Side-chain preferences of a nanobody against a Streptomyces DUF3846 protein

A tyrosine on an exposed strand offers a binding partner two surfaces at once: an aromatic ring to lean on and a backbone to hydrogen-bond with. Such a residue marks the site considered here, on a DUF3846 domain-containing protein from an unclassified Streptomyces. All structures and binding outcomes below come from computed models of the complex, and none is measured.

The target sequence is: MMPEAIAPWTPRESDTVELVPTGTAWDAVRSTDRFGRAVIDRLGSRCGAVIVDGSGAVLYWLVKPGSADKWMLPQYAVSIIGANAYVAVPSVRFVSGPGLHWGIAPTPLRCLTDTELLFAAIEAETERAYGPRS

The binder is a nanobody (VHH) whose starting sequence is: EVQLVESGGGLVQPGRSLTLSCAASGFTGRMNLVGWYRQAPGKQRELVAAILYGEIISADSVKGRFTISRDNAKNSIYLQMNSLRPEDTALYYCAASRGGPVLEYWGQGTQVTVSS

The two are predicted to dock like this:
């Protein structure tokens, strides 16, 4: 069946970081840690998996490949990591720390964040943080 | 602007060794992820090896043969390639992050050809 051919990607269970190409299982949306945590709060229980890079003060959501390609958001708010990139992904066991870890760990049923919900949450937080005029 | 310039490629016989170098310049922040990719004609680009916060990540096809290293004082990234095989023939690219765990900056590439 076609939905089962798109089965959820899962991180490997080793202790090492995996470099995962975008454009197949997911694309990524990157923000600063502070801005992104506010977006996560807006999404609540609807937020999918989130990678946190504590060392770089950034975080990433995972979205359906290609789904964010046409977003019209200020680039100072978020960056779209589409096809032809590699994202460092922590083992599913790394759920805290100063380094690379899951802020929200994926499960087989909860990995990607709905792209339209993510867009709306980012748009709302952008307006709150930077205002309609800047 | 970050610039990445590869060198050290060439024609080499199977079983021999080669060292690639990547000179990085124009840093405006930390490049916490650096790596080497390669692309053979008609094939997709593949990751060869990378360093993320000091952790080395290598493709299975090159483990035990290729070693990535960096010299932060010289802003240089190296790939030591031992026991070269014809299937290692490719255009090799240096790559770096913009301060996060994503490889986004690319060099122009240096050709490695392994043939008799």
């Amino acid at each position: 069946m076609m939905p089962e051919a798109i089965a959820p990607w899962t991180p490997r269970e080793s202790d090492t970081v995996e470099l995962v190409p975008t454009g197949t299982a997911w694309d990524a949306v990157r923000s600063t840690d502070r801005f992104g945590r506010a977006v996560i709060d807006r999404l609540g229980s609807r937020c999918g998996a989130v990678i946190v890079d504590g060392s770089g003060a950034v975080l990433y959501w995972l979205v359906k490949p290609g789904s964010a390609d046409k977003w019209m958001l200020p680039q100072y708010a978020v960056s779209i990591i589409g096809a032809n990139a590699y994202v460092a992904v922590p083992s599913v066991r790394f759920v805290s720390g100063p380094g690379l870890h899951w802020g929200i760990a994926p499960t087989p049923l909860r990995c990607l964040t709905d792209t339209e919900l993510l867009f709306a949450a980012i748009e709302a937080e952008t307006e709150r943080a930077y205002g309609p005029r800047s | 602007e970050v610039q990445l310039v590869e060198s050290g490629g060439g024609l080499v016989q199977p079983g021999r060794s080669l060292t690639l170098s990547c000179a990085a310049s124009g840093f405006t922040g930390r490049m916490n992820l650096v790596g080497w990719y390669r692309q053979a004609p008609g094939k997709q680009r593949e990751l060869v090896a990378a360093i993320l916060y000091g952790e080395i990540i290598s493709a299975d096809s090159v483990k035990g043969r290729f070693t990535i290293s960096r010299d932060n004082a010289k802003n240089s990234i190296y790939l030591q390639m031992n026991s070269l095989r014809p299937e290692d023939t490719a255009l090799y690219y240096c790559a770096a992050s913009r301060g996060g765990p994503v490889l986004e900056y690319w060099g122009q590439g240096t050709q490695v050809t392994v043939s008799s």

Numbering is sequential along each chain and follows no antibody scheme. In the starting model that tyrosine, target Tyr86, meets the binder's framework Tyr37, while CDR3 pairs its backbone with target Tyr86 and Ala88. CDR2 lies against target Val17, Asp53 and Ser55. Each candidate is built on, and compared with, the best design so far, called the template.

The first replacement, L52F, alters a CDR2 leucine that rests on target Val17. Once it is made, the binder is predicted to grip about as tightly as the template does. The phenylalanine reaches target Ala88 and Leu100 as well as Val17, but binder Tyr53 stops packing against target Asp53. Gain and loss may cancel, and the leucine stays.

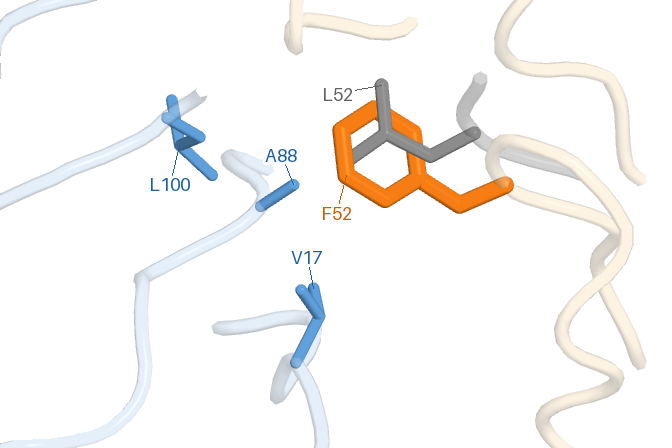
L52F, with the old side chain in gray, the new one in orange, and target Val17, Ala88 and Leu100 in blue. Only one of the repeated predictions is pictured each time, with dashes for its possible hydrogen bonds; the text follows the consensus of the predictions, so the two can differ.

N32D places a negative charge on a CDR1 position that has no stable contact with the target. The prediction is that binding improves, and the candidate becomes the template. The aspartate makes no stable contact either, so the contacts do not explain the gain.

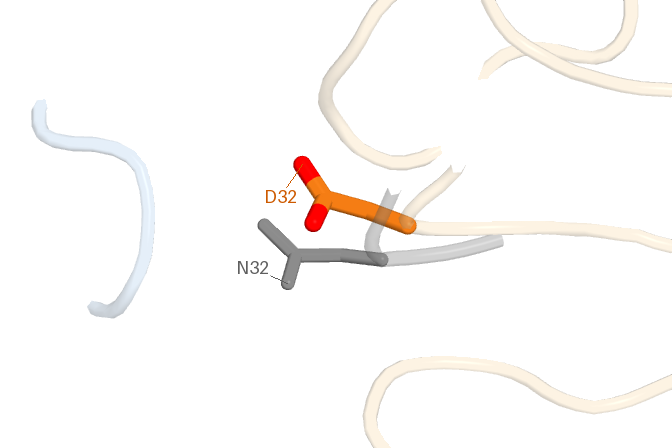
N32D, with no target residue near enough to be drawn.

P101Y changes a CDR3 proline that nestles among target Asp53, Tyr60, Ala88 and Leu100 and shares a backbone hydrogen bond with Ala88. Modelling suggests that it greatly loosens binding. No reliable bound arrangement emerges, perhaps because the tyrosine ring is too large for the space the proline occupies.

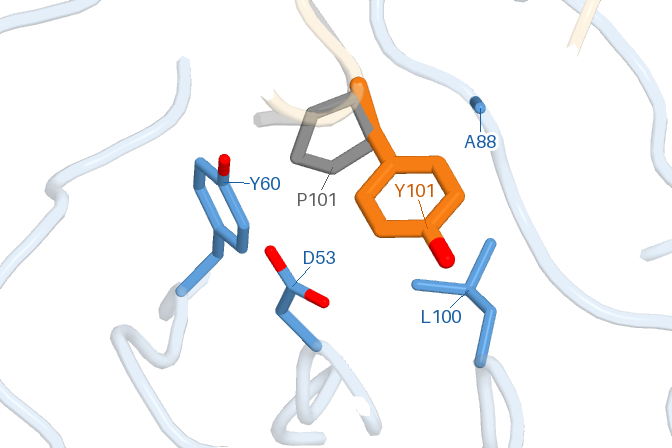
P101Y with target Asp53, Tyr60, Ala88 and Leu100.

The adjacent binder glycine only grazes target Asp53 and Tyr60. With G100R, affinity is expected to fall steeply. The binder cannot be placed with confidence, so any reason is tentative, but a long side chain may crowd the loop or disfavor a bend that glycine allows.

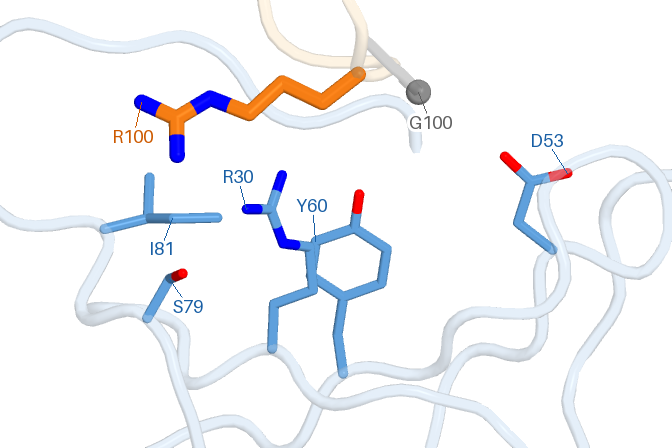
G100R with target Arg30, Asp53, Tyr60, Ser79 and Ile81.

L52G+Y53D alters two CDR2 neighbours. In the current template Leu52 brushes target Val17, Ala88 and Leu100, while Tyr53 lies against target Asp53 and Ser55 and hydrogen-bonds to the aspartate. Once both replacements are made, the predicted grip is far looser. Neither new residue holds a contact, and binder Leu33 parts from target Leu19. Lost packing and repulsion between the two aspartates are both plausible causes, and this candidate cannot separate them.

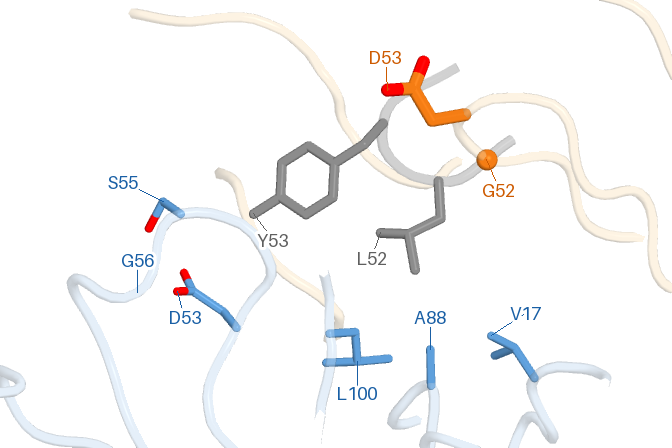
L52G+Y53D with target Val17, Asp53, Ser55, Gly56, Ala88 and Leu100.

E104Y replaces the CDR3 glutamate that forms a salt bridge with target Arg30. The computed result is that binding deteriorates. The tyrosine finds no lasting partner, so the candidate appears to give up a charge pair for nothing in return.

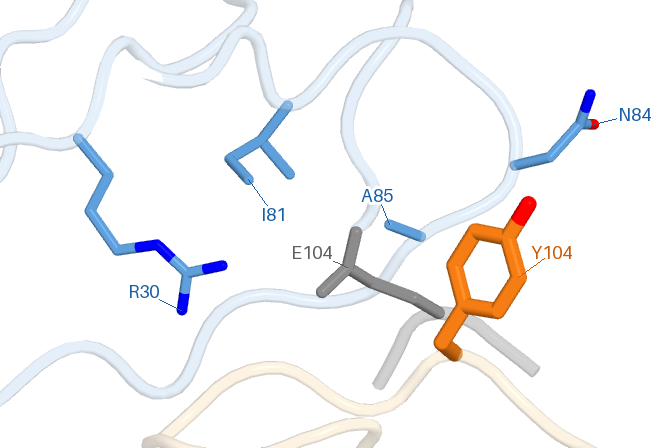
E104Y with target Arg30, Ile81, Asn84 and Ala85.

L103Y concerns a CDR3 leucine that both leans on target Tyr86 and pairs with its backbone. The modelled complex indicates much looser binding than the template's. The new tyrosine keeps both interactions and also reaches target Leu19, so the contacts alone do not account for the loss. Its rigid ring or polar hydroxyl may be awkward to accommodate.

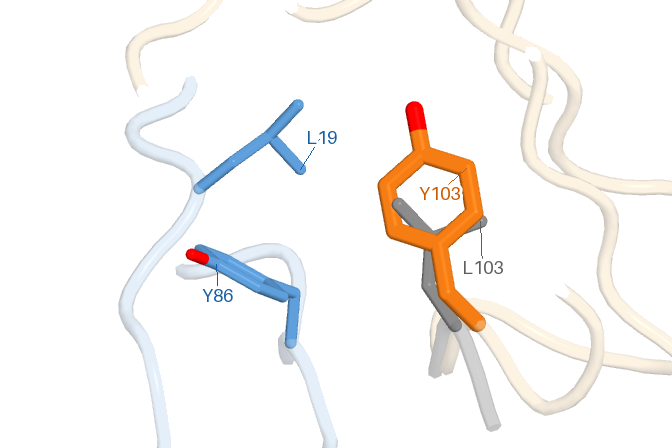
L103Y with target Leu19 and Tyr86.

Binder Gly54, in CDR2, has no persistent contact with the target. With G54T, affinity is predicted to increase, and the replacement joins N32D in the template. The threonine also stays clear of the target. It may restrict the loop's flexibility, although no contact demonstrates this.

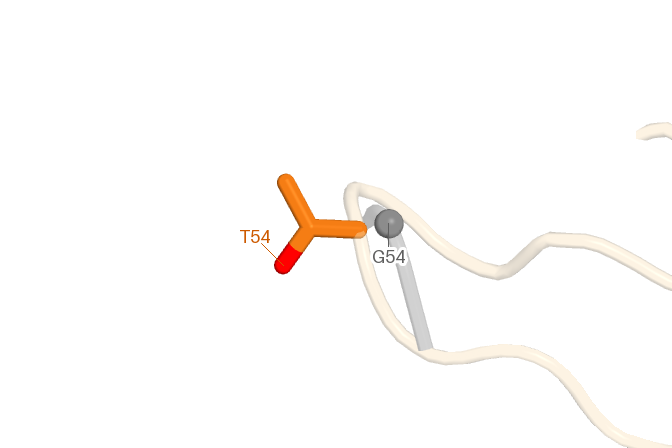
G54T, with no target residue close enough to appear.

P101Y+V102W changes consecutive CDR3 residues. The proline touches target Asp53, Tyr60 and Leu100 and bonds to the Ala88 backbone, while the valine sits against target Tyr60, Ile81 and Val87. With both in place, the binder is expected to hold far more loosely. No dependable pose is found, as with P101Y alone, so the effect of the tryptophan itself remains unknown.

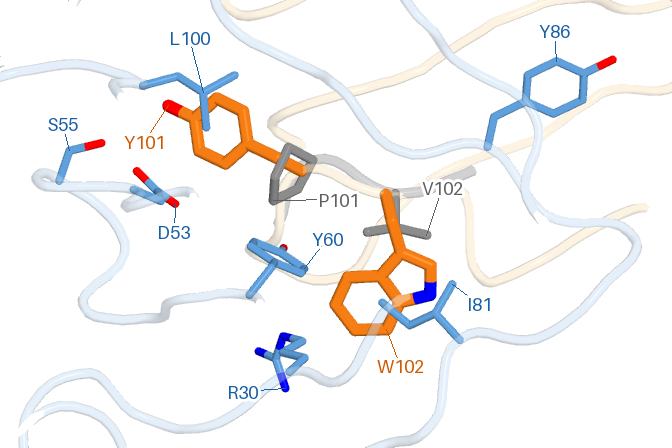
P101Y+V102W with target Arg30, Asp53, Ser55, Tyr60, Ile81, Tyr86 and Leu100.

P101F exchanges the same proline, in the same surroundings, for an aromatic ring without a hydroxyl. Predicted binding deteriorates sharply. The phenylalanine keeps the backbone bond and touches target Ile51, Asp53, Tyr60, Val87, Ala88 and Leu100, yet this wider contact brings no benefit. Since tyrosine also fares badly, bulk is a likelier difficulty than the hydroxyl.

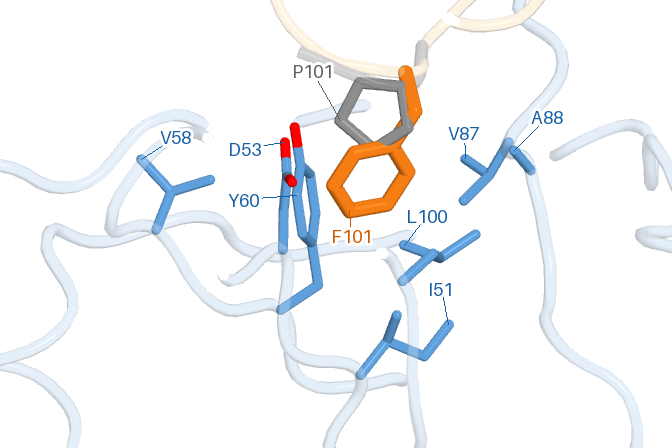
P101F with target Ile51, Asp53, Val58, Tyr60, Val87, Ala88 and Leu100.

A50G removes a CDR2 methyl group that only just reaches target Leu19. The model suggests that binding loosens greatly. The glycine has no stable contact, and two more distant links vanish: the salt bridge from binder Glu104 to target Arg30, and a hydrogen bond from binder Trp106 to the backbone of target Asn84. The alanine may therefore help to seat the binding face as a whole.

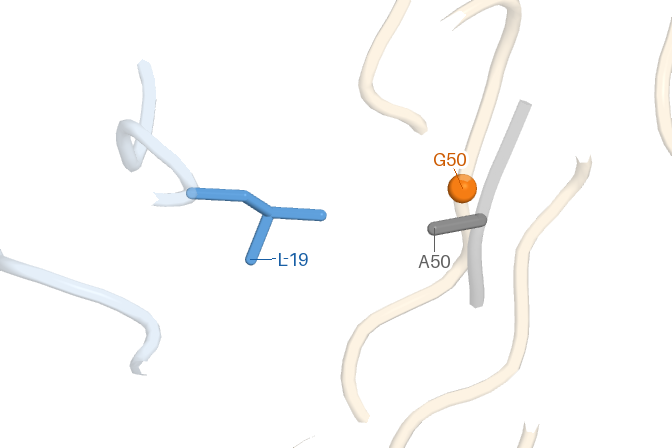
A50G with target Leu19.

Binder Ile57, also in CDR2, rests against target Val17. With I57W, computed affinity drops markedly. The tryptophan lies on target Leu19 instead, and binder Leu47 gains contact with target Tyr86. Meanwhile binder Tyr53 loses its packing on target Asp53, and binder Trp106 its bond to target Asn84, which suggests that the large ring shifts the nanobody.

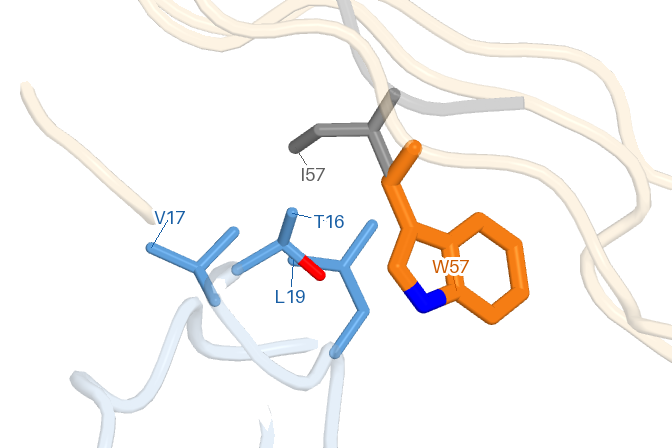
I57W with target Thr16, Val17 and Leu19.

Y53R+P101A involves both loops. It replaces the tyrosine that bonds to target Asp53 and touches Ser55, along with the proline set against target Asp53, Tyr60 and Leu100. Once the pair is introduced, the binder is predicted to grip more tightly, and both replacements enter the template. Arg53 forms a salt bridge with target Asp53 and still touches Ser55, while Ala101 gives up the proline's packing but keeps the backbone bond to target Ala88. Binder Glu55 also gains a hydrogen bond to the backbone of target Val17. Charge pairing is an attractive explanation, but neither replacement is tested alone.

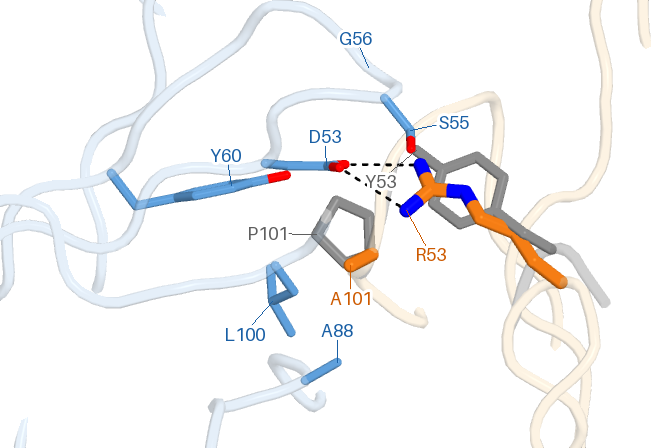
Y53R+P101A with target Asp53, Ser55, Gly56, Tyr60, Ala88 and Leu100.

V102Y enlarges the CDR3 valine, which now contacts target Tyr60 and Val87. The prediction is that binding deteriorates severely. The tyrosine keeps those contacts and extends to target Arg30 and Ile81, but binder Glu104 loses its salt bridge to that arginine. The ring probably intrudes on the charge pair.

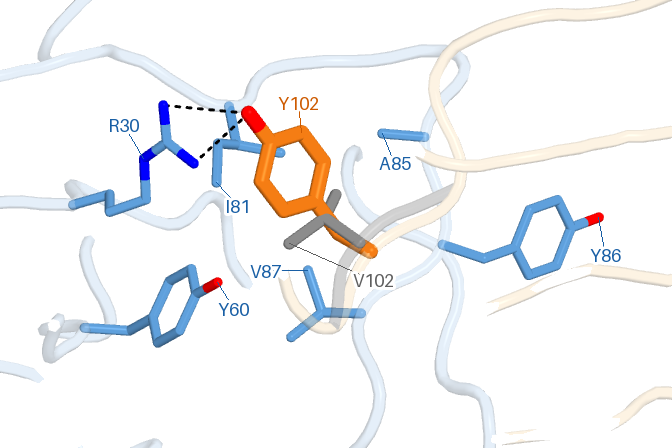
V102Y with target Arg30, Tyr60, Ile81, Ala85, Tyr86 and Val87.

R53L substitutes a hydrophobic side chain for the binder arginine that pairs with target Asp53 and touches Ser55. The modelled complex points to far weaker binding. The leucine makes no sustained contact, consistent with a polar patch that prefers a hydrogen-bond donor such as arginine or tyrosine.

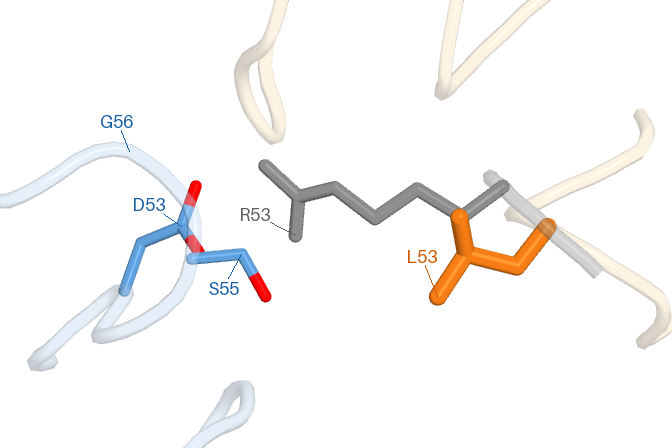
R53L with target Asp53, Ser55 and Gly56.

Binder Gly100 still lies in light contact with target Asp53 and Tyr60. With G100I, affinity is expected to decrease greatly. The isoleucine settles among target Asp53, Tyr60, Ala88 and Leu100 and takes over the Ala88 backbone bond from binder Ala101. Binder Val102 leaves target Tyr60 and Val87 and bonds to the Tyr86 backbone. CDR3 thus seems to slip by one residue, suggesting, as G100R does, that its original alignment has little room for a large side chain here.

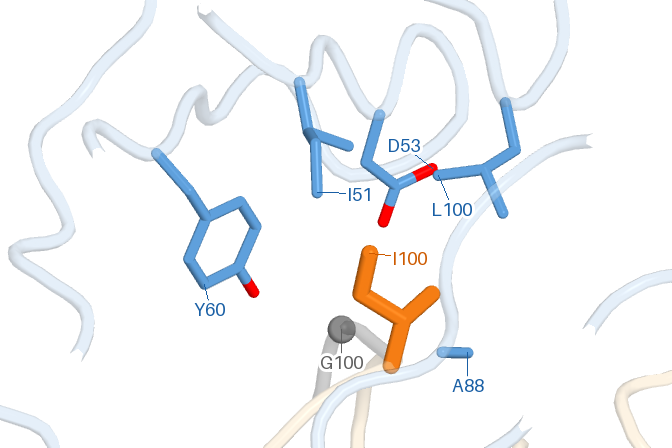
G100I with target Ile51, Asp53, Tyr60, Ala88 and Leu100.

R30L+V102Y changes the binder's own Arg30, a CDR1 residue without stable target contact, together with the valine beside target Tyr60 and Val87. Once both are made, the modelled grip is much looser. Leu30 remains off the interface. Tyr102 contacts target Arg30, Tyr60, Ile81 and Val87 and now hydrogen-bonds to the arginine, but binder Glu104 again loses its salt bridge. The behaviour of V102Y alone suggests that the tyrosine is enough to explain the decline.

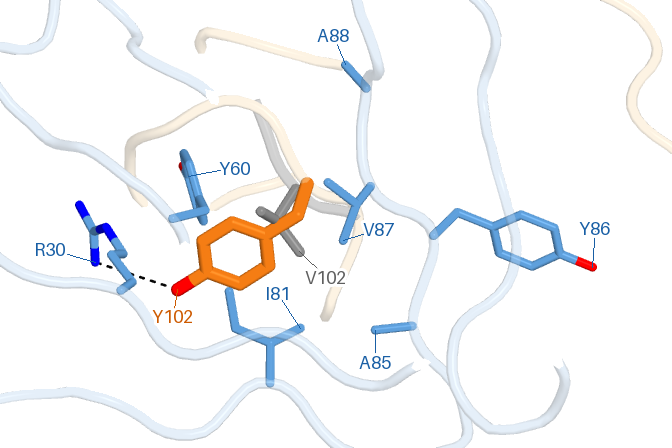
The V102Y replacement with target Arg30, Tyr60, Ile81, Ala85, Tyr86, Val87 and Ala88.

I57M puts an unbranched chain in place of the CDR2 isoleucine lying on target Val17. Predicted binding holds steady, and the template is unchanged. Methionine preserves the contact, which tryptophan does not, so a hydrophobic residue of moderate size seems sufficient.

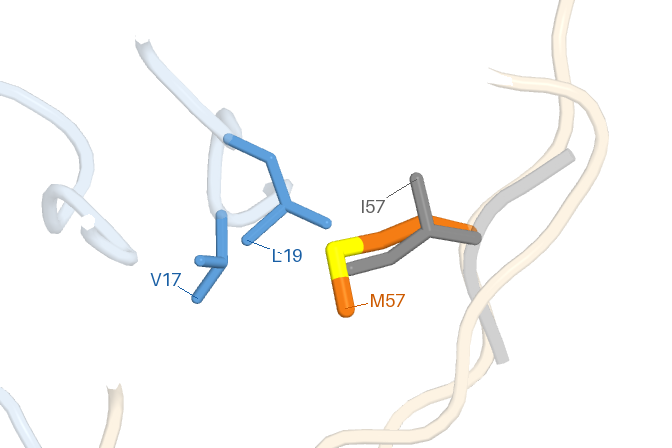
I57M with target Val17 and Leu19.

The best design overall carries N32D+Y53R+G54T+P101A. Its interface is modelled with confidence, and its predicted binding is far better than that of the starting nanobody.

Its sequence is: EVQLVESGGGLVQPGRSLTLSCAASGFTGRMDLVGWYRQAPGKQRELVAAILRTEIISADSVKGRFTISRDNAKNSIYLQMNSLRPEDTALYYCAASRGGAVLEYWGQGTQVTVSS

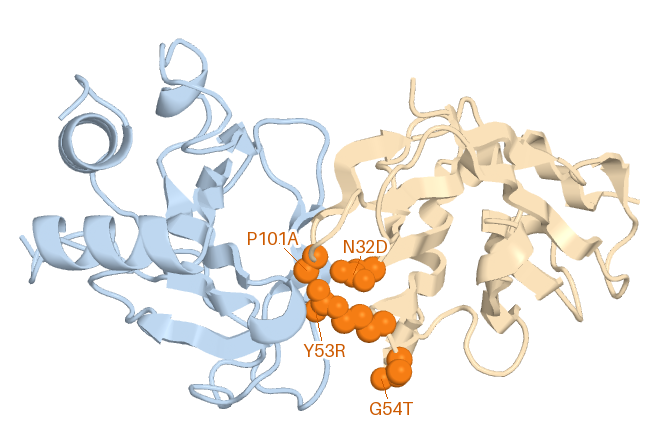
The whole final complex, with the target in pale blue, the binder in pale orange, and side chains that differ from the start as orange spheres.

The predictions favor a binder whose CDR3 runs along the target strand, with positions 101 and 103 bonded to the backbones of target Ala88 and Tyr86. The preferred side chains are small or aliphatic: glycine at 100, alanine or proline at 101, valine at 102 against target Tyr60 and Val87, and leucine at 103. Two salt bridges accompany this pairing, from binder Glu104 to target Arg30 and from binder Arg53 to target Asp53.

Around that core, binder Tyr37 and Trp106 cover target Tyr86, binder Leu33 and Leu47 cover target Leu19, and binder positions 52, 55 and 57 meet target Val17. Leucine or phenylalanine serves at 52 and isoleucine or methionine at 57, while Glu55 supplies a hydrogen bond. The models also prefer Asp32, Ala50 and Thr54 in the binder, despite little or no direct contact. They disfavor large side chains at 100, aromatic rings from 101 to 104, tryptophan at 57, and the loss of a polar partner for target Asp53 or Arg30. On this surface, added contact appears to matter less than keeping the backbone aligned and the charges paired.